Interviewer: The starting design is a nanobody with this sequence: EVQLVESGGGLVQPGRSLTLSCAASGFVSEFSIVGWYRQAPGKQRELVAAILGTIVLPADSVKGRFTISRDNAKNSIYLQMNSLRPEDTALYYCAAKDRSNNKSYWGQGTQVTVSS

Its target is an Enterococcus CENP-V/GFA domain-containing protein: MKTGTCLCGKVSIEVKDFHSEVGACHCSMCRKWSSGPLMTVEGGTSENITIKNEHLVTKYKSSEWAERGFCSCCGSNLFYHLLAMDTYNIPIGLFEDKEGTELSLEVYYDQKPNYYSFKNDTKKLTEADIMRMIQENFHE

Here is the predicted structure of the unmutated complex.
Amino acid sequence: MKTGTCLCGKVSIEVKDFHSEVGACHCSMCRKWSSGPLMTVEGGTSENITIKNEHLVTKYKSSEWAERGFCSCCGSNLFYHLLAMDTYNIPIGLFEDKEGTELSLEVYYDQKPNYYSFKNDTKKLTEADIMRMIQENFHE
Amino acid sequence: EVQLVESGGGLVQPGRSLTLSCAASGFVSEFSIVGWYRQAPGKQRELVAAILGTIVLPADSVKGRFTISRDNAKNSIYLQMNSLRPEDTALYYCAAKDRSNNKSYWGQGTQVTVSS
């Protein structure tokens, strides 16, 4: 279990089963929201997380499928919530205790601008790569 | 026994809309992947749209026109298809993968025909 906090400290998110793999999303919406790729850990479903002082969280429905939460006091990005599957991605920067975490996955790599690159040895998936992988996963 | 059953296909004119539905028996909240596939005559089955974890993936050919969604209360998965084109003509399948045992389930398919 690990706990992340917003910049002002008023909102905290507890994650029961903490997954140490860090993913970076390079899509244009995540870059607009975060001023860089959105770097997150999987928070699981609402059963795996507890948001303290949730009344201070502003939620923005960024698509028909997803909402993005941020602290109303300090503006810290708190989560991406895929509503249909009830799954959360939580910015890794909210956590002080990041022991064992590693950037291992980059998604929407086809949307990554050229002004940055990570030197980490990551699995790099374009949107087409993910579609192909899913299609092959249902083969047989 | 787990079953996926599609409905909502039919004959429509180009530019019109359809909503496909996929009713799942028994375990909707435990799928690792849900998706819609299509197969046109003489072609291989291709993924149209999917949800994997938090990633929503419309295929390039349908991006901006098709929307995958889910209603947990009704145990159903939907494909909203707007601005239909003749090249969207295919047999459409709902598919899902069970997280707990990694089994894949397929529906029987529903035909969508887009023609003048």

How does the nanobody sit?

Designer: Its CDR2 lies across the target's strands, around Y80, T87, N89 and V107, and reaches loop residue W65. Its framework and all three CDRs meet the target's helix, from E127 to F138. Numbering runs sequentially along each chain, without an antibody scheme. All structures and binding effects here are computed, not measured.

Interviewer: In the first trial, binder K97 touches target N137 and F138, and binder S104 touches F138. Can I order K97T+S104F without worrying about losing binding?

Designer: No, binding is predicted to drop. The variant has no reliable placement on the target, so contacts cannot explain the loss. The start remains our reference, the best design so far.

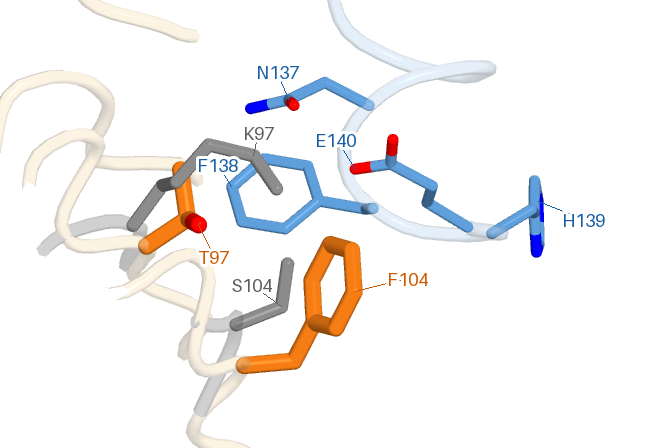
K97T+S104F near target N137 and F138, with old side chains gray, new ones orange and target residues blue. Dashes in these pictures mark polar contacts in a single prediction; the text counts only contacts that most of the models share.

Interviewer: Binder T54 touches target Y80, L82, T87 and N89, L57 rests on target I130 and M131, and P58 grazes the helix. Which way does affinity move with T54S+L57V+P58F?

Designer: Upward, by prediction, and this becomes the reference. Binder F58 reaches target W65 and V57 adds target E127, while S54 hydrogen-bonds to target Y80 and N89 but packs less. Pairing two aromatic rings may help, though no change is isolated.

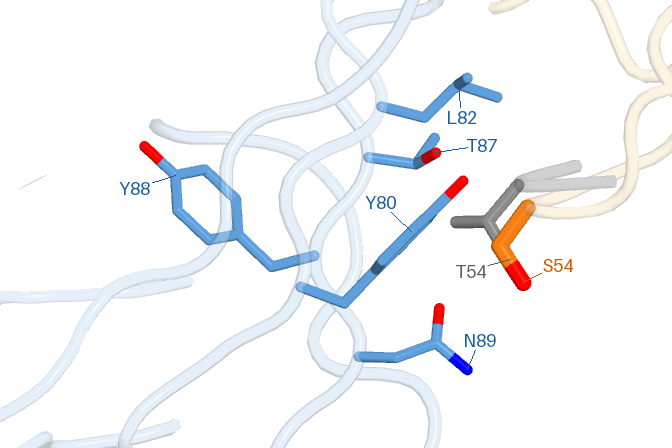
T54S beside target Y80, L82, T87 and N89.

Interviewer: Binder V34, F58 and S104 lie against target M85, W65 and F138, respectively. Does V34I+F58Y+S104V hurt binding?

Designer: Yes, it hurts predicted binding. I34 and V104 keep those partners, but Y58 leaves target W65. Its added hydroxyl may be awkward where the plain phenyl ring fits.

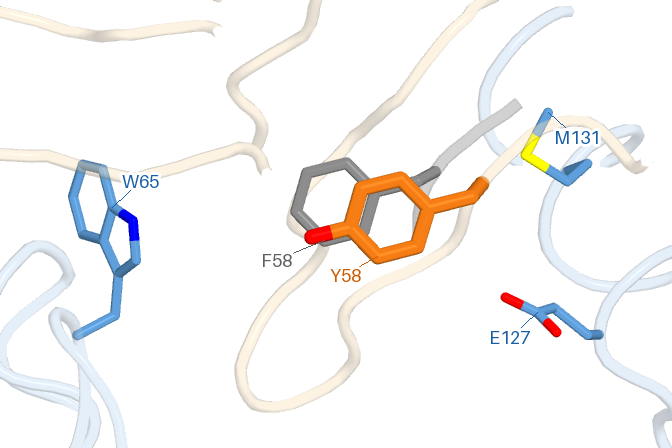
F58Y with target W65, E127 and M131.

Interviewer: Binder S54 hydrogen-bonds to target Y80 and N89, and F58 meets target W65. Describe what S54W+F58Y does to predicted affinity.

Designer: Predicted affinity falls. W54 reaches target C25 and V107 but gives up the N89 hydrogen bond, and Y58 only brushes W65. The extra bulk apparently cannot make up for those losses.

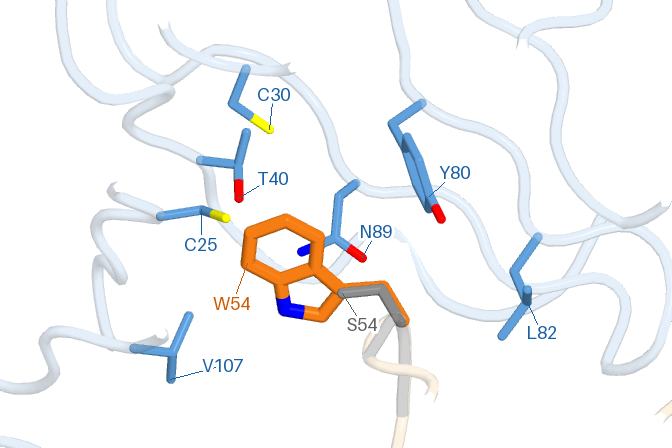
S54W among target C25, Y80, N89 and V107.

Interviewer: Binder V57 touches target E127, I130 and M131, R99 forms a salt bridge with target E42, and S104 meets target F138. Does V57D+R99Y+S104R bind better or worse than the reference?

Designer: Far worse, in the prediction, with no dependable pose. Aspartate beside a glutamate and two nonpolar side chains is plausibly costly, but so is removing the salt bridge.

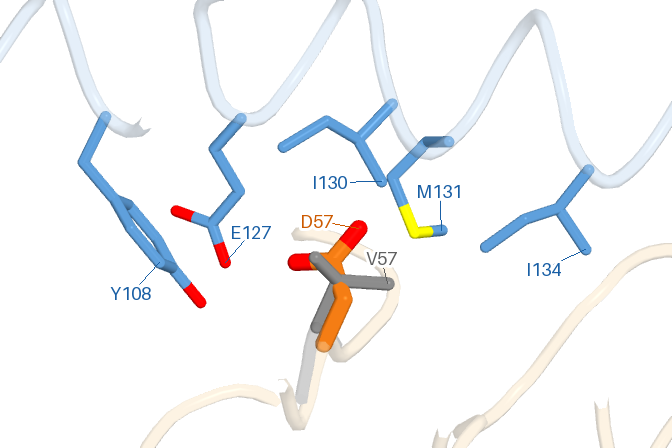
V57D overlaid on the earlier design's pose, near target E127, I130 and M131.

Interviewer: Binder V34 contacts target M85, and S54 bonds to target Y80 and N89. Can I order V34F+S54T without risking binding?

Designer: Yes, binding is expected to improve, and both changes carry forward. F34 stays on M85, while the restored T54 keeps both hydrogen bonds and regains packing against target L82, T87 and N89. Binder G53 gains a backbone bond to T87. Threonine's methyl probably fills space that serine leaves empty, though F34 may contribute.

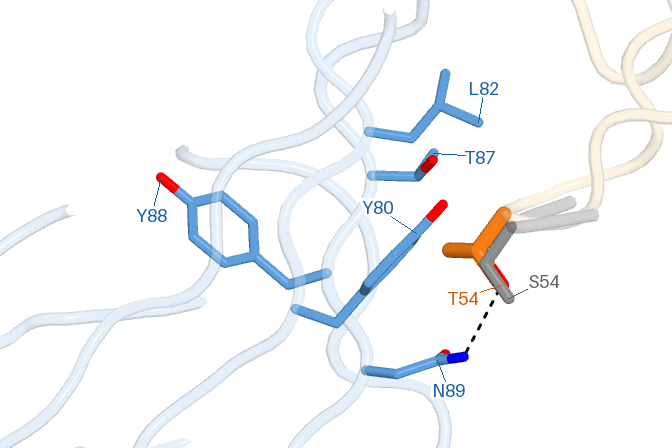
S54T beside target Y80, L82, T87 and N89.

Interviewer: Binder L52 leans on target I134, and S104 on target F138. Does L52I+S104V harm binding?

Designer: No, it is predicted to help, giving a new reference. Both positions keep their partners, and binder K97 now bonds to target N137's side chain instead of its backbone. Valine may suit F138's nonpolar ring better than serine, but the contacts don't apportion the gain.

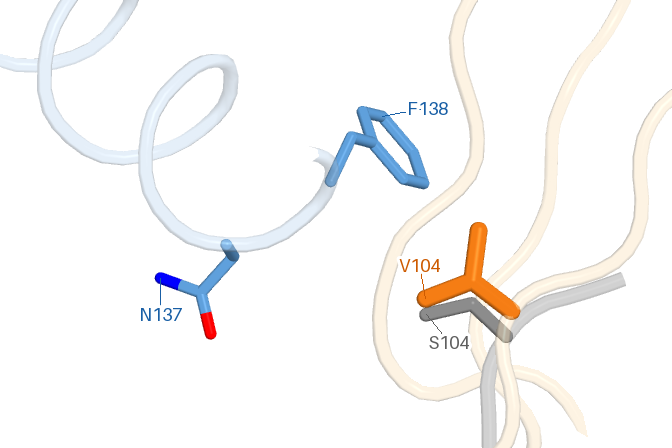
S104V near target N137 and F138.

Interviewer: Binder G53 bonds through its backbone to target T87. F58 does likewise with target E127, besides touching W65. Describe the effect of G53L+F58W on affinity.

Designer: Predicted affinity falls sharply, and no trustworthy pose emerges. Leucine may crowd a backbone lying close to the target's strand, or tryptophan may be too large at 58.

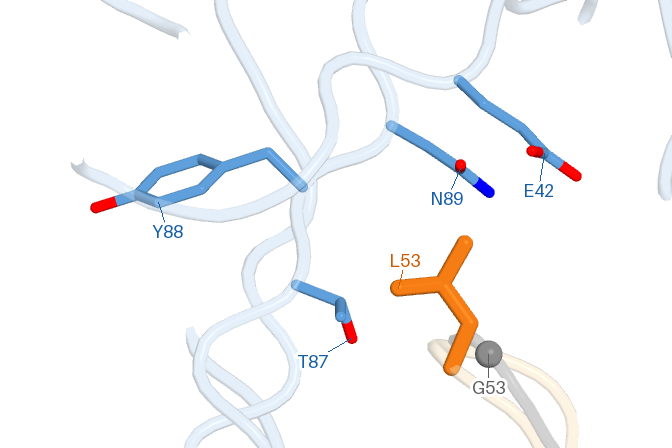
G53L overlaid on the earlier design's pose, near target T87, Y88 and N89.

Interviewer: In this reference, binder F34 only skims target M85 and F138, while F58 rests against target W65. Tell me whether F34I+F58A binds better or worse.

Designer: Much worse, as modelled. I34 touches M85, and A58 keeps the backbone bond to target E127 but loses W65. That suggests the ring matters, although I34 also appeared in an earlier losing variant.

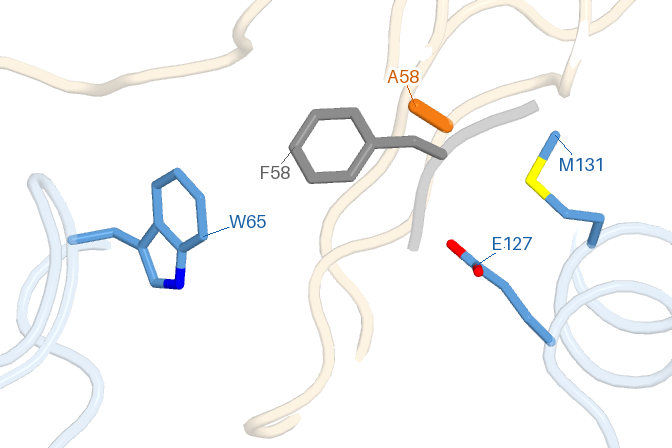
F58A with target W65, E127 and M131.

Interviewer: Binder T54 hydrogen-bonds to target Y80 and N89, and K97 to target N137. Is T54P+K97T safe to order without losing binding?

Designer: No, expect a large drop. T97 still bonds to N137, but P54 loses the N89 bond and its contact with target T87. The backbone bonds from binder G53 and F58 also disappear. Proline lacks a hydroxyl and probably distorts CDR2.

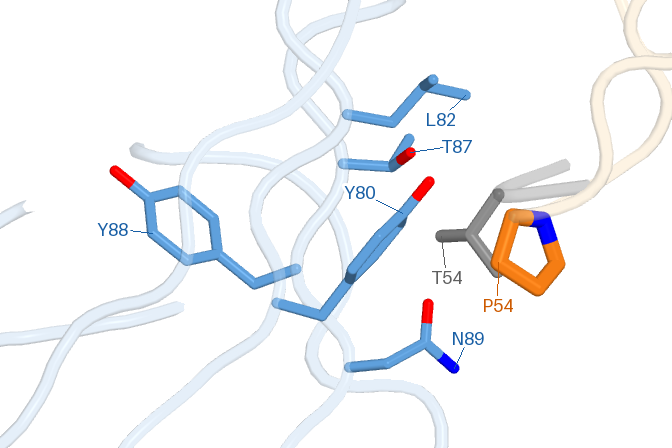
T54P beside target Y80, T87 and N89.

Interviewer: Binder G35 hardly reaches target F138, while A95 sits against it. Which direction does affinity take with G35V+A95W?

Designer: Steeply downward, by prediction. Both new side chains touch F138, but binder I33 loses target I134 and F138. Added bulk here may push the helix away from its other partners.

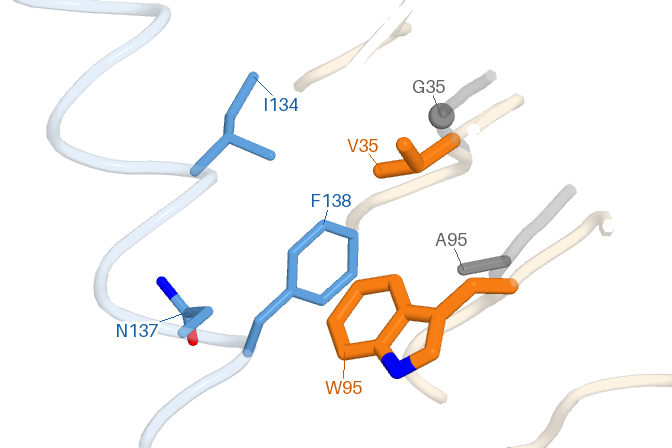
G35V+A95W near target I134, N137 and F138.

Interviewer: Binder F31 lightly brushes target M85, and I51 contacts target L82 and M85. Does F31Y+I51L hurt binding?

Designer: Yes, computed binding weakens. Both positions keep their partners, and the binder even gains some packing elsewhere, so the contacts don't explain this result.

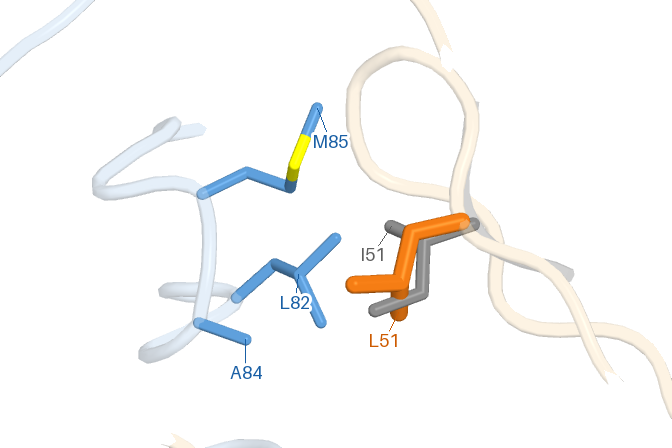
I51L beside target L82, A84 and M85.

Interviewer: Binder I33 spans target I134, N137 and F138, T54 meets target Y80, T87 and N89, and A95 touches F138. How does affinity respond to I33M+T54S+A95Y?

Designer: Predicted affinity falls a long way. M33 retains only I134, S54 only the N89 hydrogen bond, and Y95 lies against F138. Thinner packing on both helix and strands is the likely cause, with a large residue at 95 again accompanying losses at 33.

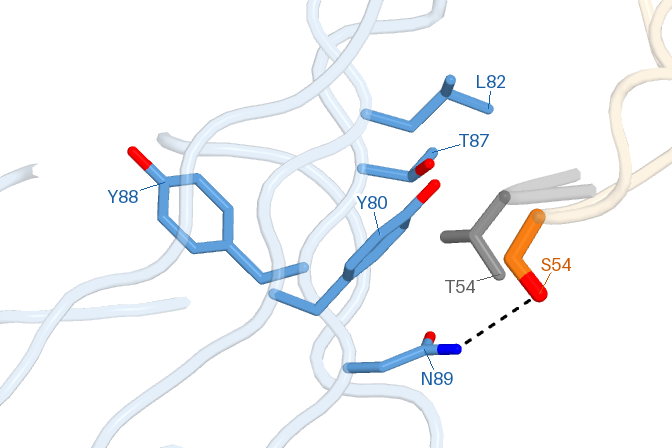
T54S among target Y80, L82, T87 and N89.

Interviewer: Binder V57 nestles against target E127, I130 and M131, and K97 bonds to target N137. Does V57H+K97H leave binding better or worse than the reference?

Designer: Far worse, according to the prediction, and the placement is too uncertain to read contacts. Like aspartate, histidine may be too polar for position 57, but H97 could share the blame.

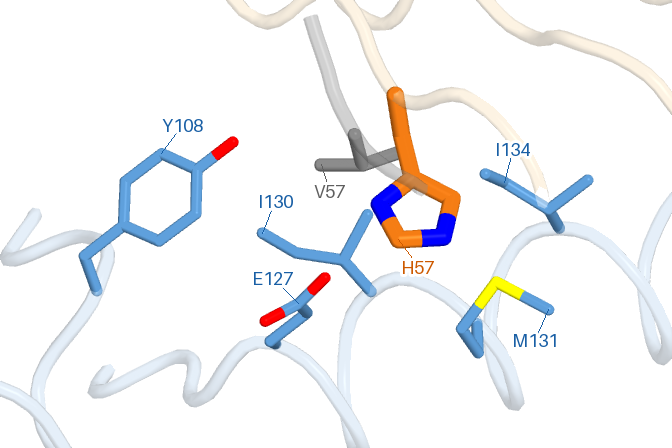
V57H near target E127, I130 and M131.

Interviewer: Binder I55 lies among target V107, Y108 and I130, while A96 scarcely meets target F138. Can I order I55S+A96L and count on keeping binding?

Designer: No, predicted binding drops heavily, without a settled pose. Serine probably leaves that hydrophobic patch unfilled, though the effect of L96 can't be separated.

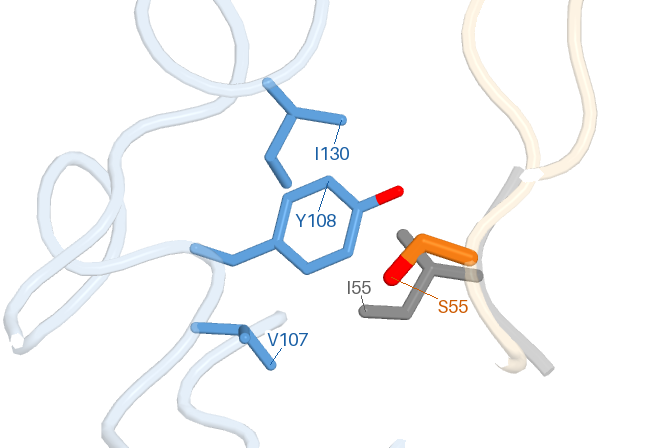
I55S among target V107, Y108 and I130.

Interviewer: Binder I33 and A50 both touch the target helix at I134, and T54 bonds to target Y80 and N89. Where does affinity go with I33Y+A50K+T54I?

Designer: Far downward, as computed, and no credible arrangement appears. Each change has a possible cost: tyrosine adds bulk, lysine brings charge to a nonpolar surface, and isoleucine removes a hydroxyl.

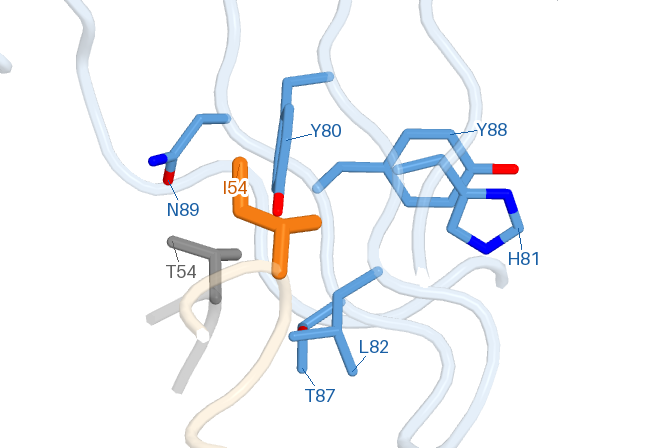
T54I overlaid on the earlier design's pose, near target Y80, T87 and N89.

Interviewer: Binder G35 and A96 just graze target F138, and I51 touches target L82 and M85. Does G35E+I51S+A96Y damage binding?

Designer: No, predicted binding is essentially unchanged, so the reference stays. The pose shifts: E35 meets target I134, S51 keeps M85, and Y96 has no stable partner. Binder I33 leaves the helix, while binder E30 gains hydrogen bonds to target T45, which may compensate.

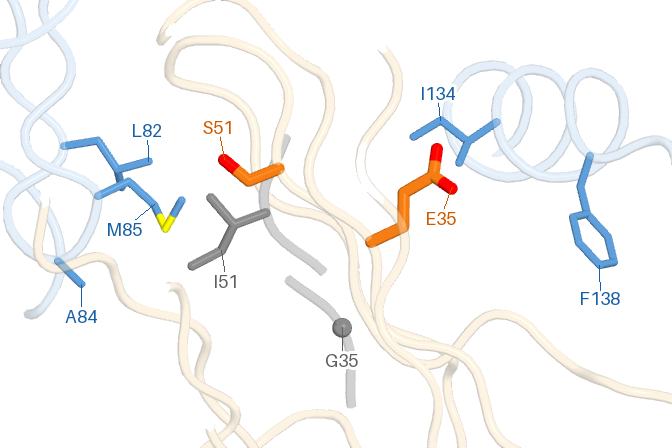
G35E+I51S with target L82, M85, I134 and F138.

Interviewer: Which design ranks best overall?

Designer: The one carrying V34F+L52I+L57V+P58F+S104V, with threonine at 54 as in the start. It is predicted to bind far better than the starting design, and its interface is modelled with confidence. Its sequence is: EVQLVESGGGLVQPGRSLTLSCAASGFVSEFSIFGWYRQAPGKQRELVAAIIGTIVVFADSVKGRFTISRDNAKNSIYLQMNSLRPEDTALYYCAAKDRSNNKVYWGQGTQVTVSS

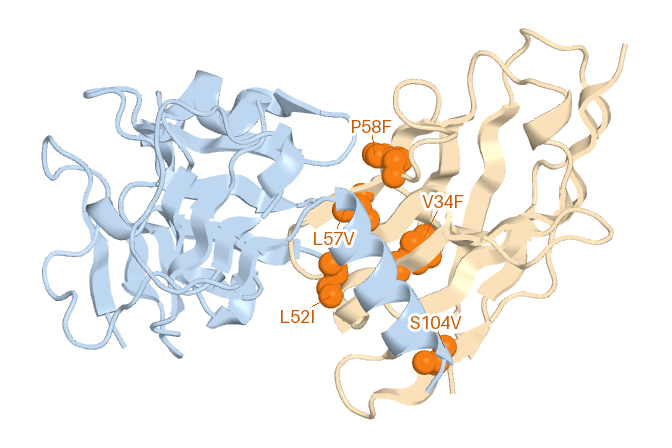
The whole final complex, with the target pale blue, the binder pale orange and side chains that differ from the start as orange spheres.

Interviewer: What does this target want from a binder?

Designer: The predictions favor a closely fitted CDR2. That means glycine at binder 53 and threonine at 54, whose hydroxyl can bond to target N89 while its methyl adds packing. Nonpolar side chains follow: I55 against target V107, Y108 and I130, V57 against the helix, and F58 against target W65.

Around target I134 and F138, they favor binder I33, I52 and V104, with small alanines at 50 and 95 and the framework rings Y37 and W106. Binder K63 and K97 supply polar links to target E127 and N137, respectively.

Variants rank lower with polar or charged residues at binder 50, 55 or 57, bulk at 53 or 95, no hydroxyl at 54, or replacements for F58 or K97. Because the changes come in groups, each of these preferences is an inference.